How does a binder grip a surface where exposed aromatic and aliphatic side chains lie beside acids and hydroxyl groups? Covering the greasy parts releases water, but a polar group buried along the way needs a new partner. That is the problem posed by this site on a bacterial polymerase nucleotidyl transferase domain-containing protein, and our binder is a nanobody. All the structures and binding outcomes here are computed, and none has been measured.

Target sequence: MAVKTLHTKDEILKLLEENREQIKEFGVSKLGLFGSYAKNEQTEESDMDFLVLFDEGQKNYDNLFHTAEYLESLFGCEVDVLTDKSISSWLKPYIDEHIVYVEFND

Starting nanobody: EVQLVESGGGLVQPGGSLRLSCAASDYTFSRYYAGWYRQAPGKGREFVAAISGDGSPAYADSVKGRFTISRDNSKNTVYLQMNSLRAEDTAVYYCAAEEKPSSPETYWGQGTQVTVSS

In silico complex, binder last:
Amino acid sequence: MAVKTLHTKDEILKLLEENREQIKEFGVSKLGLFGSYAKNEQTEESDMDFLVLFDEGQKNYDNLFHTAEYLESLFGCEVDVLTDKSISSWLKPYIDEHIVYVEFND
Amino acid sequence: EVQLVESGGGLVQPGGSLRLSCAASDYTFSRYYAGWYRQAPGKGREFVAAISGDGSPAYADSVKGRFTISRDNSKNTVYLQMNSLRAEDTAVYYCAAEEKPSSPETYWGQGTQVTVSS
């Protein structure tokens, strides 16, 4: 069981870079951190929000599920993961305001 | 499933203030993204502000510095404090909510009229 930890934006970005090889194994090409964690406004009740982009042909339920599961284990908190096709047009302005991307393609 | 009821609209002079409220019927509303869109006559629906379940806000450029979105999760209510109102703020203001950014379902209120006029 993961212990909830209140990470800062910079800590999250660093951990993503340090663990890039495992994340890439799920076919992930890019992660976008948004919401309260991207703004350093997170509380103990905050979910960590990510937009996930996959390499061509790698977008599927298993990869999405395993990415979310891995990120929850890595950060010790609940993670909400969305894809470009699941973005609500209503919420796009909110997401775009402070999203920060990490790219994994070398 | 989730019913949203807006209140607080009305007629106000330029430079005045109003506070809109959006009350939700669902006890889990504290986990929802919530926000406000507005629609002036003959125009499309325009984003005003949104707030995450944990209280992290975002605003349209046209309202930054004048409007403040907030929430009281103990009351399942989201507020929009509107200050320094201008004629161009005249519109029907709609409350919207969505449980998660990945959710396909957006809930909308019926709207409340805000009129800024001398």
């Amino acid at each position: 069981m993961a212990v909830k930890t209140l990470h800062t934006k910079d800590e999250i970005l660093k951990l993503l870079e340090e663990n890039r090889e495992q994340i890439k194994e799920f076919g992930v090409s890019k992660l976008g951190l948004f919401g309260s964690y991207a703004k350093n406004e997170q509380t103990e009740e905050s979910d960590m929000d990510f937009l996930v982009l996959f390499d061509e042909g790698q977008k599927n339920y298993d990869n999405l599920f395993h990415t979310a599961e891995y990120l929850e284990s890595l950060f010790g908190c609940e993670v909400d993961v969305l894809t470009d096709k699941s973005i609500s047009s209503w919420l796009k302005p909110y997401i775009d305001e402070h999203i920060v991307y990490v790219e994994f393609n070398d | 499933e989730v019913q949203l009821v807006e209140s607080g609209g009305g007629l106000v002079q330029p430079g005045g203030s109003l506070r809109l409220s959006c009350a939700a019927s669902d006890y889990t509303f504290s986990r929802y993204y919530a926000g406000w869109y507005r629609q002036a006559p003959g125009k499309g629906r325009e984003f005003v502000a949104a707030i995450s379940g944990d209280g992290s806000p975002a605003y349209a450029d046209s309202v930054k510095g004048r409007f403040t979105i907030s929430r009281d999760n103990s009351k399942n209510t989201v507020y929009l404090q509107m200050n320094s109102l201008r004629a161009e703020d005249t519109a029907v203001y709609y409350c919207a909510a969505e449980e998660k950014p990945s959710s396909p379902e957006t809930y909308w209120g019926q709207g409340t009229q805000v009129t800024v006029s001398s």

Numbering runs sequentially along each chain, without an antibody scheme. Target residues are marked as such, and all others belong to the binder.

At the outset, the framework and CDR3 loop surround target Trp90, while Tyr33 in CDR1 lies against target Trp90, Leu91 and Tyr94. CDR2 meets a polar patch around target Ser36, Lys39, Glu41 and Ser46. Each variant is made from the current lead, initially this starting design, and compared with it.

## Variant 1: position 101

Does proline 101 to tryptophan, in CDR3, favour binding or disfavour it?

Result: Neither, the prediction suggests, so the lead stands. Proline rests against target Phe34, Leu82 and Leu91, whereas the much larger tryptophan finds no lasting contact. Lys100 gains a salt bridge to target Asp47, which may offset the loss.

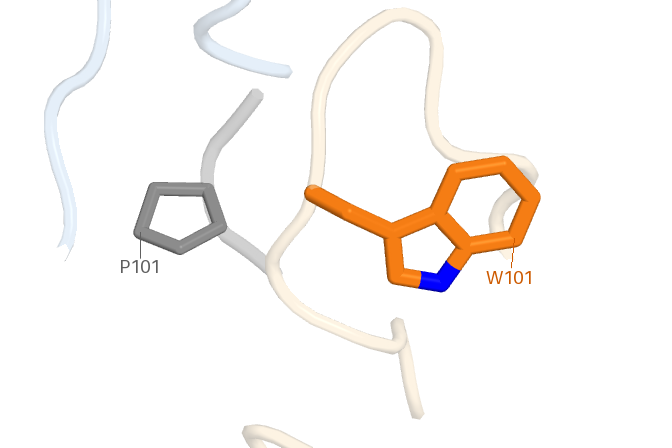
Proline 101 to tryptophan, with the old binder laid onto the new pose and no target residue near enough to draw; close-ups show old side chains in gray, new ones in orange and target residues in blue. Throughout, dashed lines are the polar contacts of just the one model drawn; the text counts only contacts that most of the models share.

## Variant 2: position 98

How does glutamate 98 to glutamine, also in CDR3, compare with the current lead?

Result: It outperforms the lead in predicted affinity and takes its place. Glutamate hydrogen-bonds to target Ser88 and lies against target Trp90 and Leu91. Glutamine gives up the leucine contact but keeps the rest and adds a hydrogen bond to target Trp90, while the Ser102 backbone bonds to target Asp80. A neutral amide can both donate and accept hydrogen bonds, and is probably easier to bury here than a charge.

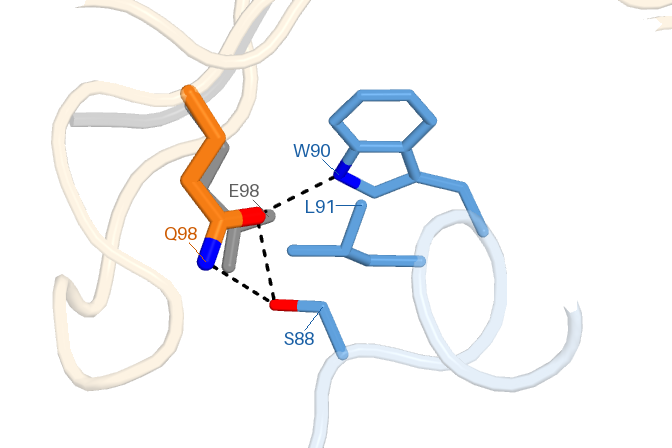
Glutamate 98 to glutamine, with target Ser88, Trp90 and Leu91.

## Variant 3: position 96

Does alanine 96 to proline, at the base of CDR3, push affinity up or down?

Result: Up, in the model, and proline joins Gln98 in the current lead. Both residues sit against target Trp90, so the contacts alone do not explain the gain. Proline may stiffen the loop or fit the indole ring more snugly.

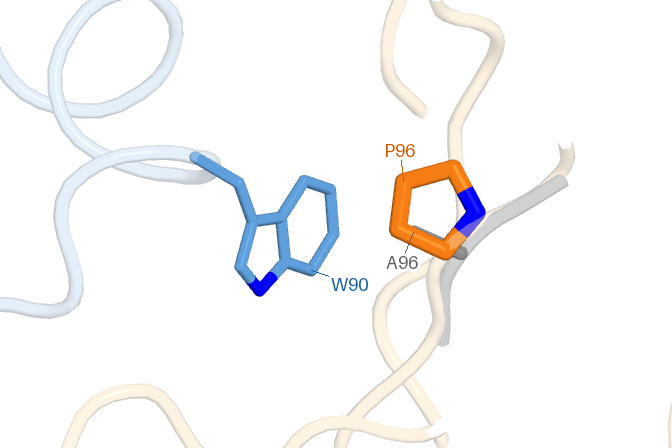
Alanine 96 to proline, with target Trp90.

## Variant 4: positions 33, 54 and 57

Is a variant with tyrosine 33 to phenylalanine, aspartate 54 to leucine and proline 57 to glutamate going to bind worse?

Result: Yes, it is predicted to be worse. Phenylalanine keeps the ring packing but lacks the hydroxyl that bonds to target Asp49. In CDR2, leucine cannot reproduce aspartate's hydrogen bonds to target Ser36 and Ser46, and the backbone at 57 switches from target Lys39 to target His98. Lost polar pairing is a plausible cause, but we cannot single out one substitution.

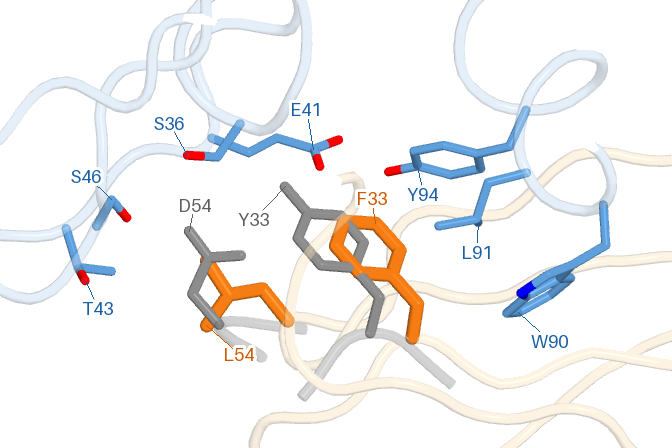
Tyrosine 33 to phenylalanine and aspartate 54 to leucine, with target Ser36, Ser46, Trp90, Leu91 and Tyr94 among the residues drawn.

## Variant 5: positions 52, 98 and 102

Do serine 52 to arginine, glutamine 98 to valine and serine 102 to glycine together favour binding?

Result: They strongly disfavour it in the prediction, which yields no reliable arrangement of the complex. In the lead, Ser52 of CDR2 only grazes target Ser36 and Tyr94, Gln98 bonds to target Ser88 and Trp90, and Ser102 bonds to target Asp80. Arginine might crowd the interface and valine has no polar tip, but these are guesses.

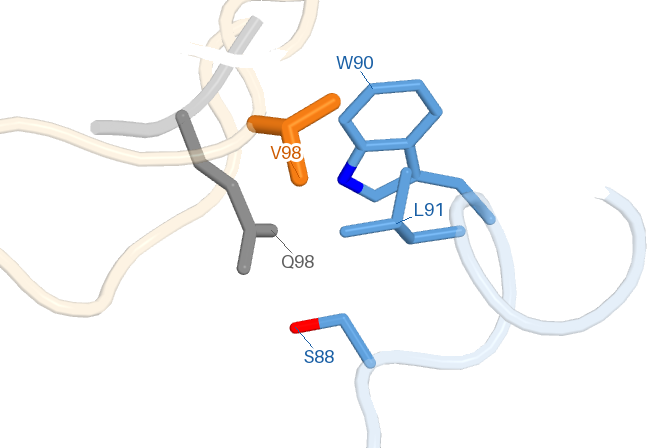
Glutamine 98 to valine, laid onto the earlier design's pose, with target Ser88, Trp90 and Leu91.

## Variant 6: position 98

How does glutamine 98 to glycine compare with the current lead?

Result: It falls short in predicted affinity. With the side chain gone, the hydrogen bonds to target Ser88 and Trp90 disappear, and glycine hardly reaches the tryptophan. Lys100 and Ser102 also leave target Asp80, which suggests that glutamine helps position the loop.

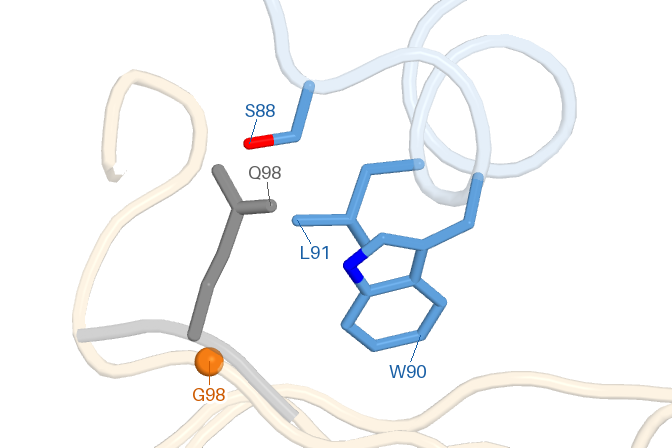
Glutamine 98 to glycine, with target Ser88, Trp90 and Leu91.

## Variant 7: positions 33, 54 and 58

Which way do tyrosine 33 to methionine, aspartate 54 to arginine and alanine 58 to glutamate push affinity?

Result: Far down, by prediction, with no trustworthy binding geometry. The variant removes the ring and hydroxyl at 33, reverses the charge facing target Ser36 and Ser46, and puts an acid where Ala58 of CDR2 meets target Tyr94. Any of these could contribute.

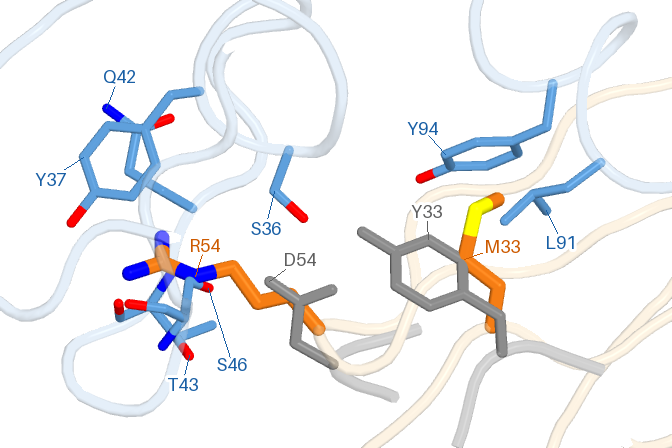
Aspartate 54 to arginine and tyrosine 33 to methionine, laid onto the earlier design's pose, with nearby target residues including Ser36, Ser46, Leu91 and Tyr94.

## Variant 8: positions 54, 96 and 98

Will aspartate 54 to serine, proline 96 to alanine and glutamine 98 to alanine make binding worse?

Result: Yes, the computed binding is weaker. Both alanines still touch target Trp90, but glutamine's hydrogen bonds are gone, as are aspartate's to target Ser36 and Ser46. The earlier proline gain is also undone, so several losses may be adding up.

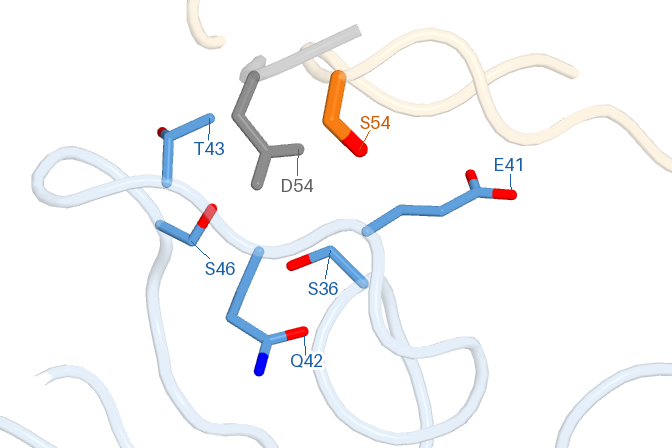
Aspartate 54 to serine, with target Ser36, Glu41, Gln42, Thr43 and Ser46.

## Variant 9: position 102

Does serine 102 to threonine, in CDR3, favour binding or disfavour it?

Result: It disfavours predicted binding. The residue trades its hydrogen bond to target Asp80 for packing against target Leu82 and Ser86, and Tyr33 loses its bond to target Asp49. Even an extra methyl group seems enough to shift the loop.

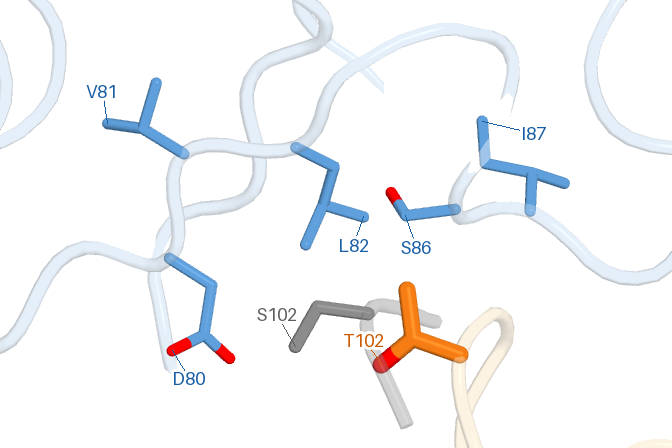
Serine 102 to threonine, with target Asp80, Val81, Leu82, Ser86 and Ile87.

## Variant 10: position 96

How does proline 96 to glutamine measure up against the current lead?

Result: Its modelled affinity is lower. Glutamine still meets target Trp90, but Thr106 loses its hydrogen bond to that residue and the framework's Trp108 loses its packing there. A long, flexible side chain perhaps disturbs a cradle that compact proline supports.

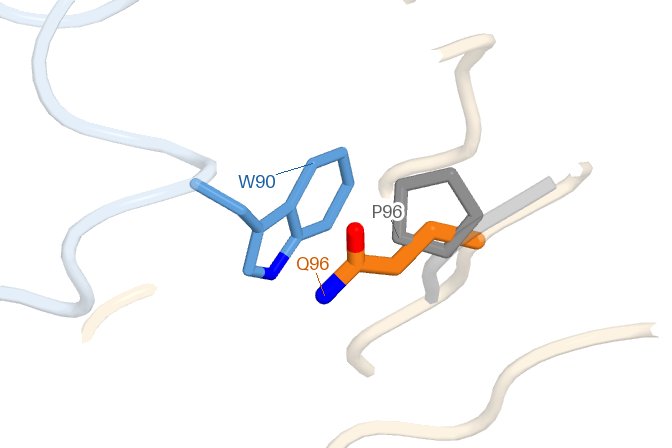
Proline 96 to glutamine, with target Trp90.

## Variant 11: position 98

Does glutamine 98 to methionine move affinity up or down?

Result: Down, according to the model. Methionine has similar reach and lies against target Ser88, Trp90 and Leu91, but makes none of the amide's hydrogen bonds. Filling this space is apparently not enough.

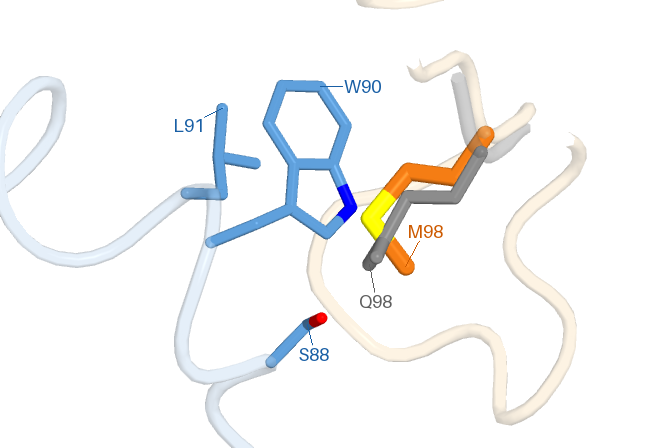
Glutamine 98 to methionine, with target Ser88, Trp90 and Leu91.

## Variant 12: position 98

Is the glutamine 98 to leucine variant going to bind worse?

Result: Yes, much worse in the prediction. Leucine keeps only the packing against target Trp90, and Tyr33 loses its contacts with target Asp49 and Trp90. Glycine and methionine also lack the amide yet suffer less, so leucine's branched shape may add a steric cost.

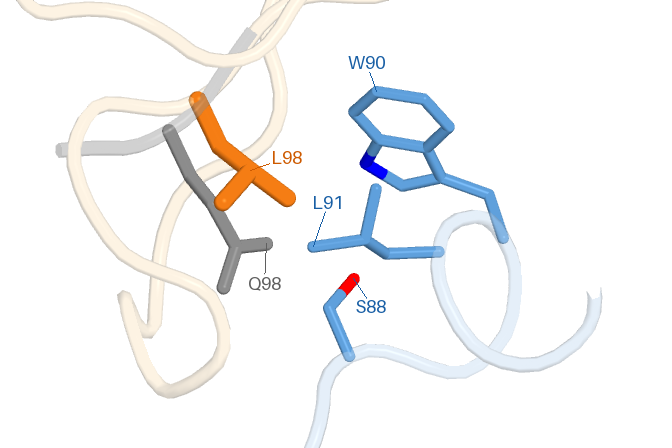
Glutamine 98 to leucine, with target Ser88, Trp90 and Leu91.

## Variant 13: position 102

Does serine 102 to lysine help binding or hinder it?

Result: It is predicted to hinder it. We might expect a salt bridge to target Asp80, but lysine lies against target Leu82 instead, and serine's hydrogen bond is lost. Ser56 and Pro57 also lose their bonds to target Lys39. As with threonine, the larger residue seems to unsettle contacts well beyond its own.

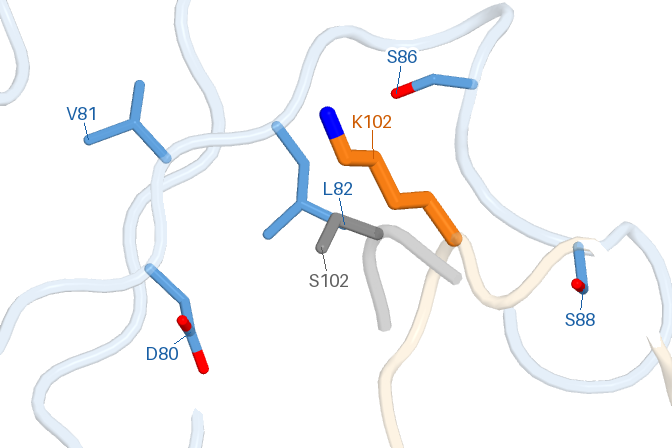
Serine 102 to lysine, with target Asp80, Val81, Leu82, Ser86 and Ser88.

## Variant 14: position 101

How does proline 101 to isoleucine compare with the current lead?

Result: It falls short in computed affinity. Isoleucine keeps proline's partners, target Phe34, Leu82 and Leu91, adds target Ile87 and Ile95, and forms a backbone hydrogen bond with target Ser88. Lys100 and Ser102 do leave target Asp80, but the contacts give no clear reason why the richer packing fails to pay.

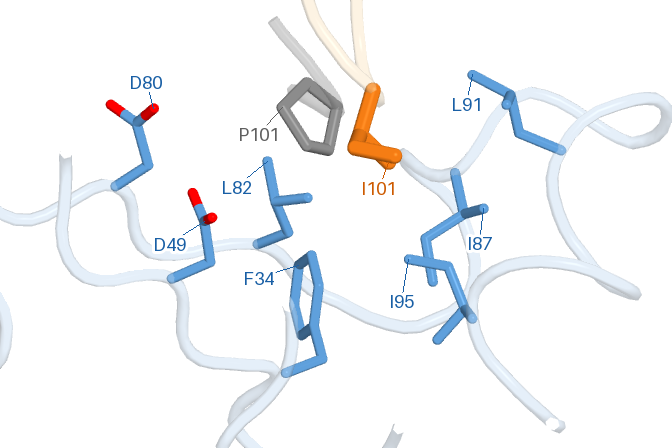
Proline 101 to isoleucine, with target residues including Phe34, Leu82, Ile87, Leu91 and Ile95.

## Variant 15: position 56

Does serine 56 to glycine, in CDR2, raise affinity or lower it?

Result: It lowers the predicted affinity. The backbone bond to target Tyr94 survives, but the packing against target Ser36 and the hydrogen bonds to target Lys39 and Glu41 do not. A small hydroxyl, able to pair with either charge, appears well suited to this patch.

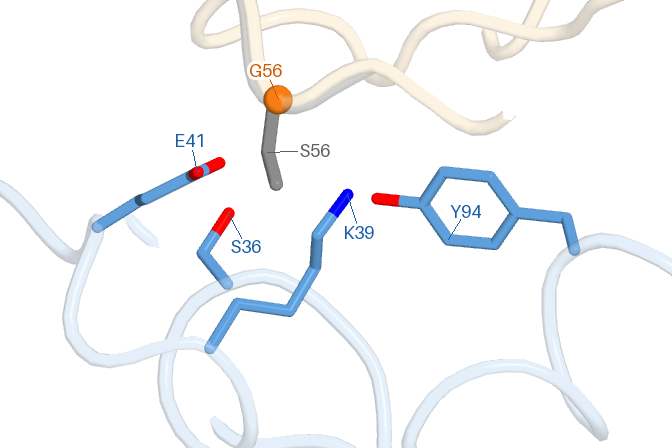
Serine 56 to glycine, with target Ser36, Lys39, Glu41 and Tyr94.

## Variant 16: position 50

Will alanine 50 to asparagine, in CDR2, weaken binding?

Result: Yes, severely in the model, which cannot place the binder with confidence. Alanine's methyl group sits against target Tyr94. Asparagine is probably too large or too polar for that spot.

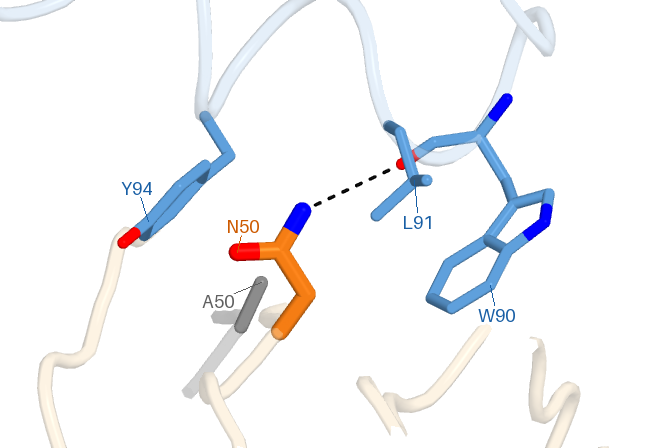
Alanine 50 to asparagine, with target Trp90, Leu91 and Tyr94.

## Variant 17: position 101

Does proline 101 to arginine favour binding or disfavour it?

Result: Neither, as far as the prediction shows, and the lead is unchanged. Arginine abandons proline's hydrophobic contacts and only brushes target Leu82 and Ser86. New hydrogen bonds, from Ser52 to target Tyr94 and from Gln98 to the backbone of target Ser86, may compensate, although bonds to target Asp49 and Asp80 are lost.

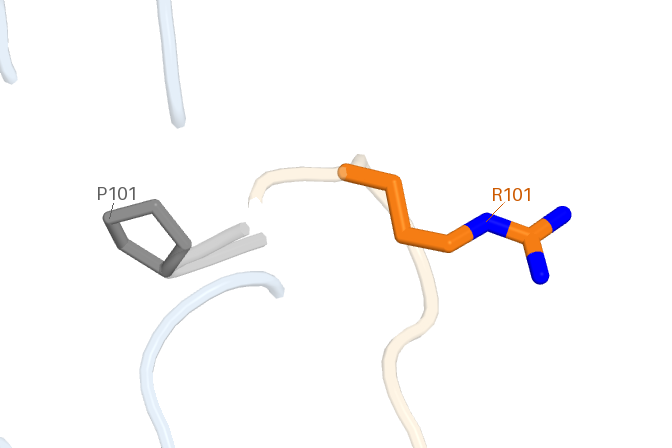
Proline 101 to arginine, with the old binder laid onto the new pose and no target residue near enough to draw.

## Variant 18: positions 54, 96 and 102

How does a variant with aspartate 54 to serine, proline 96 to alanine and serine 102 to threonine compare with the current lead?

Result: It trails in predicted affinity. Ser54 bonds to target Glu41 in place of target Ser36 and Ser46, Ala96 still touches target Trp90, and Thr102 exchanges target Asp80 for target Leu82. Alanine and threonine are each less favourable in single comparisons, so we learn little about position 54 itself.

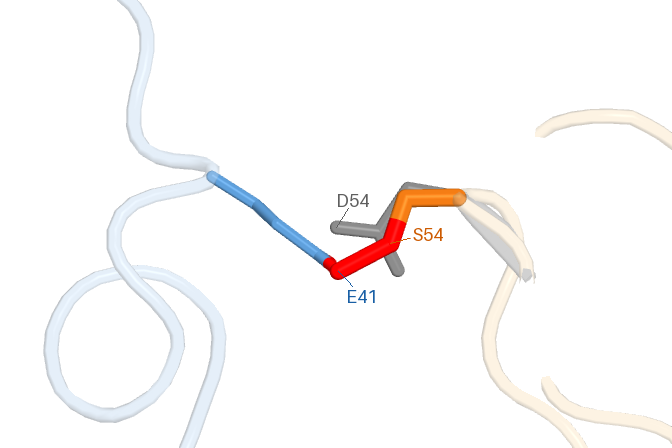
Aspartate 54 to serine, with the old binder laid onto the new pose and target Glu41 drawn.

## Variant 19: positions 33, 58 and 101

Do tyrosine 33 to isoleucine, alanine 58 to glycine and proline 101 to tryptophan push affinity up or down?

Result: Up, by prediction, and this variant becomes the current lead. Ile33 retains only target Leu91 among tyrosine's partners, and Gly58 draws back from target Tyr94. Trp101 keeps proline's contacts, extends to target Tyr94 and Ile95, hydrogen-bonds to target Asp49 and engages target Ser88 through its backbone. The contacts of Lys100 and Ser102 with target Asp80 lapse.

Why does tryptophan settle in now, when it finds no foothold in variant 1? Target Asp49 and Tyr94 are former partners of Tyr33, so shrinking that residue may make room for the indole. This remains an inference, since three substitutions arrive together and positions 96 and 98 have also changed since then.

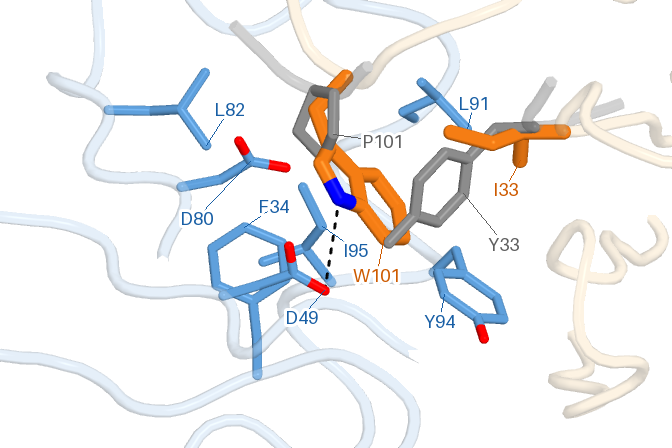
Proline 101 to tryptophan and tyrosine 33 to isoleucine, with target residues including Phe34, Asp49, Leu82, Leu91, Tyr94 and Ile95.

## What the target asks of a binder

The best design overall is variant 19, carrying Ile33, Gly58, Pro96, Gln98 and Trp101. It is predicted to bind far better than the starting nanobody, with moderate confidence in the modelled interface.

Final sequence: EVQLVESGGGLVQPGGSLRLSCAASDYTFSRYIAGWYRQAPGKGREFVAAISGDGSPGYADSVKGRFTISRDNSKNTVYLQMNSLRAEDTAVYYCPAQEKWSSPETYWGQGTQVTVSS

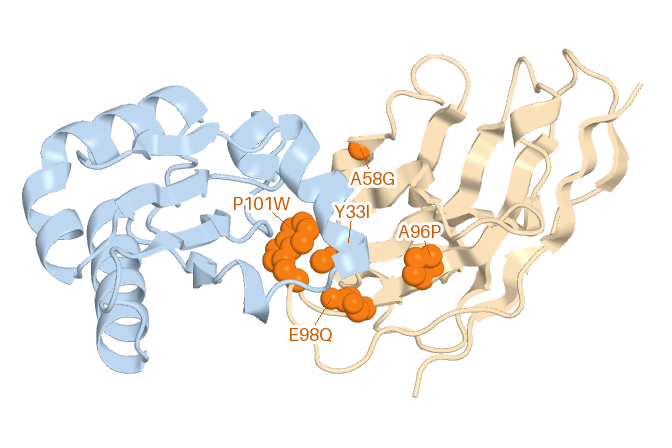
The whole final complex, with the target in pale blue, the binder in pale orange and side chains that differ from the start as orange spheres.

The predictions favour a close cradle around target Trp90, built from Tyr37, Pro96, Gln98 and Thr106. Position 96 does best with a compact, rigid residue, and position 98 with a neutral amide that bonds to target Ser88 and Trp90. The hydrophobic patch around target Phe34, Leu82 and Leu91 accepts tryptophan at 101, seen in company with smaller residues at 33 and 58.

Target Tyr94 is covered by Phe47 and a small, nonpolar Ala50. At the polar edge, the predictions favour Ser56 between target Lys39 and Glu41. Asp54 stays paired with target Ser36 and Ser46, though it is never tested alone, and Lys64 keeps its salt bridge to target Glu97.

The models argue against hydrophobic replacements or glycine at 98, asparagine at 50, glutamine at 96, loss of the hydroxyl at 56 and larger residues at 102. Extra hydrophobic contact alone does not reliably improve predicted binding here. The favoured designs pair it with well-placed hydrogen bonds.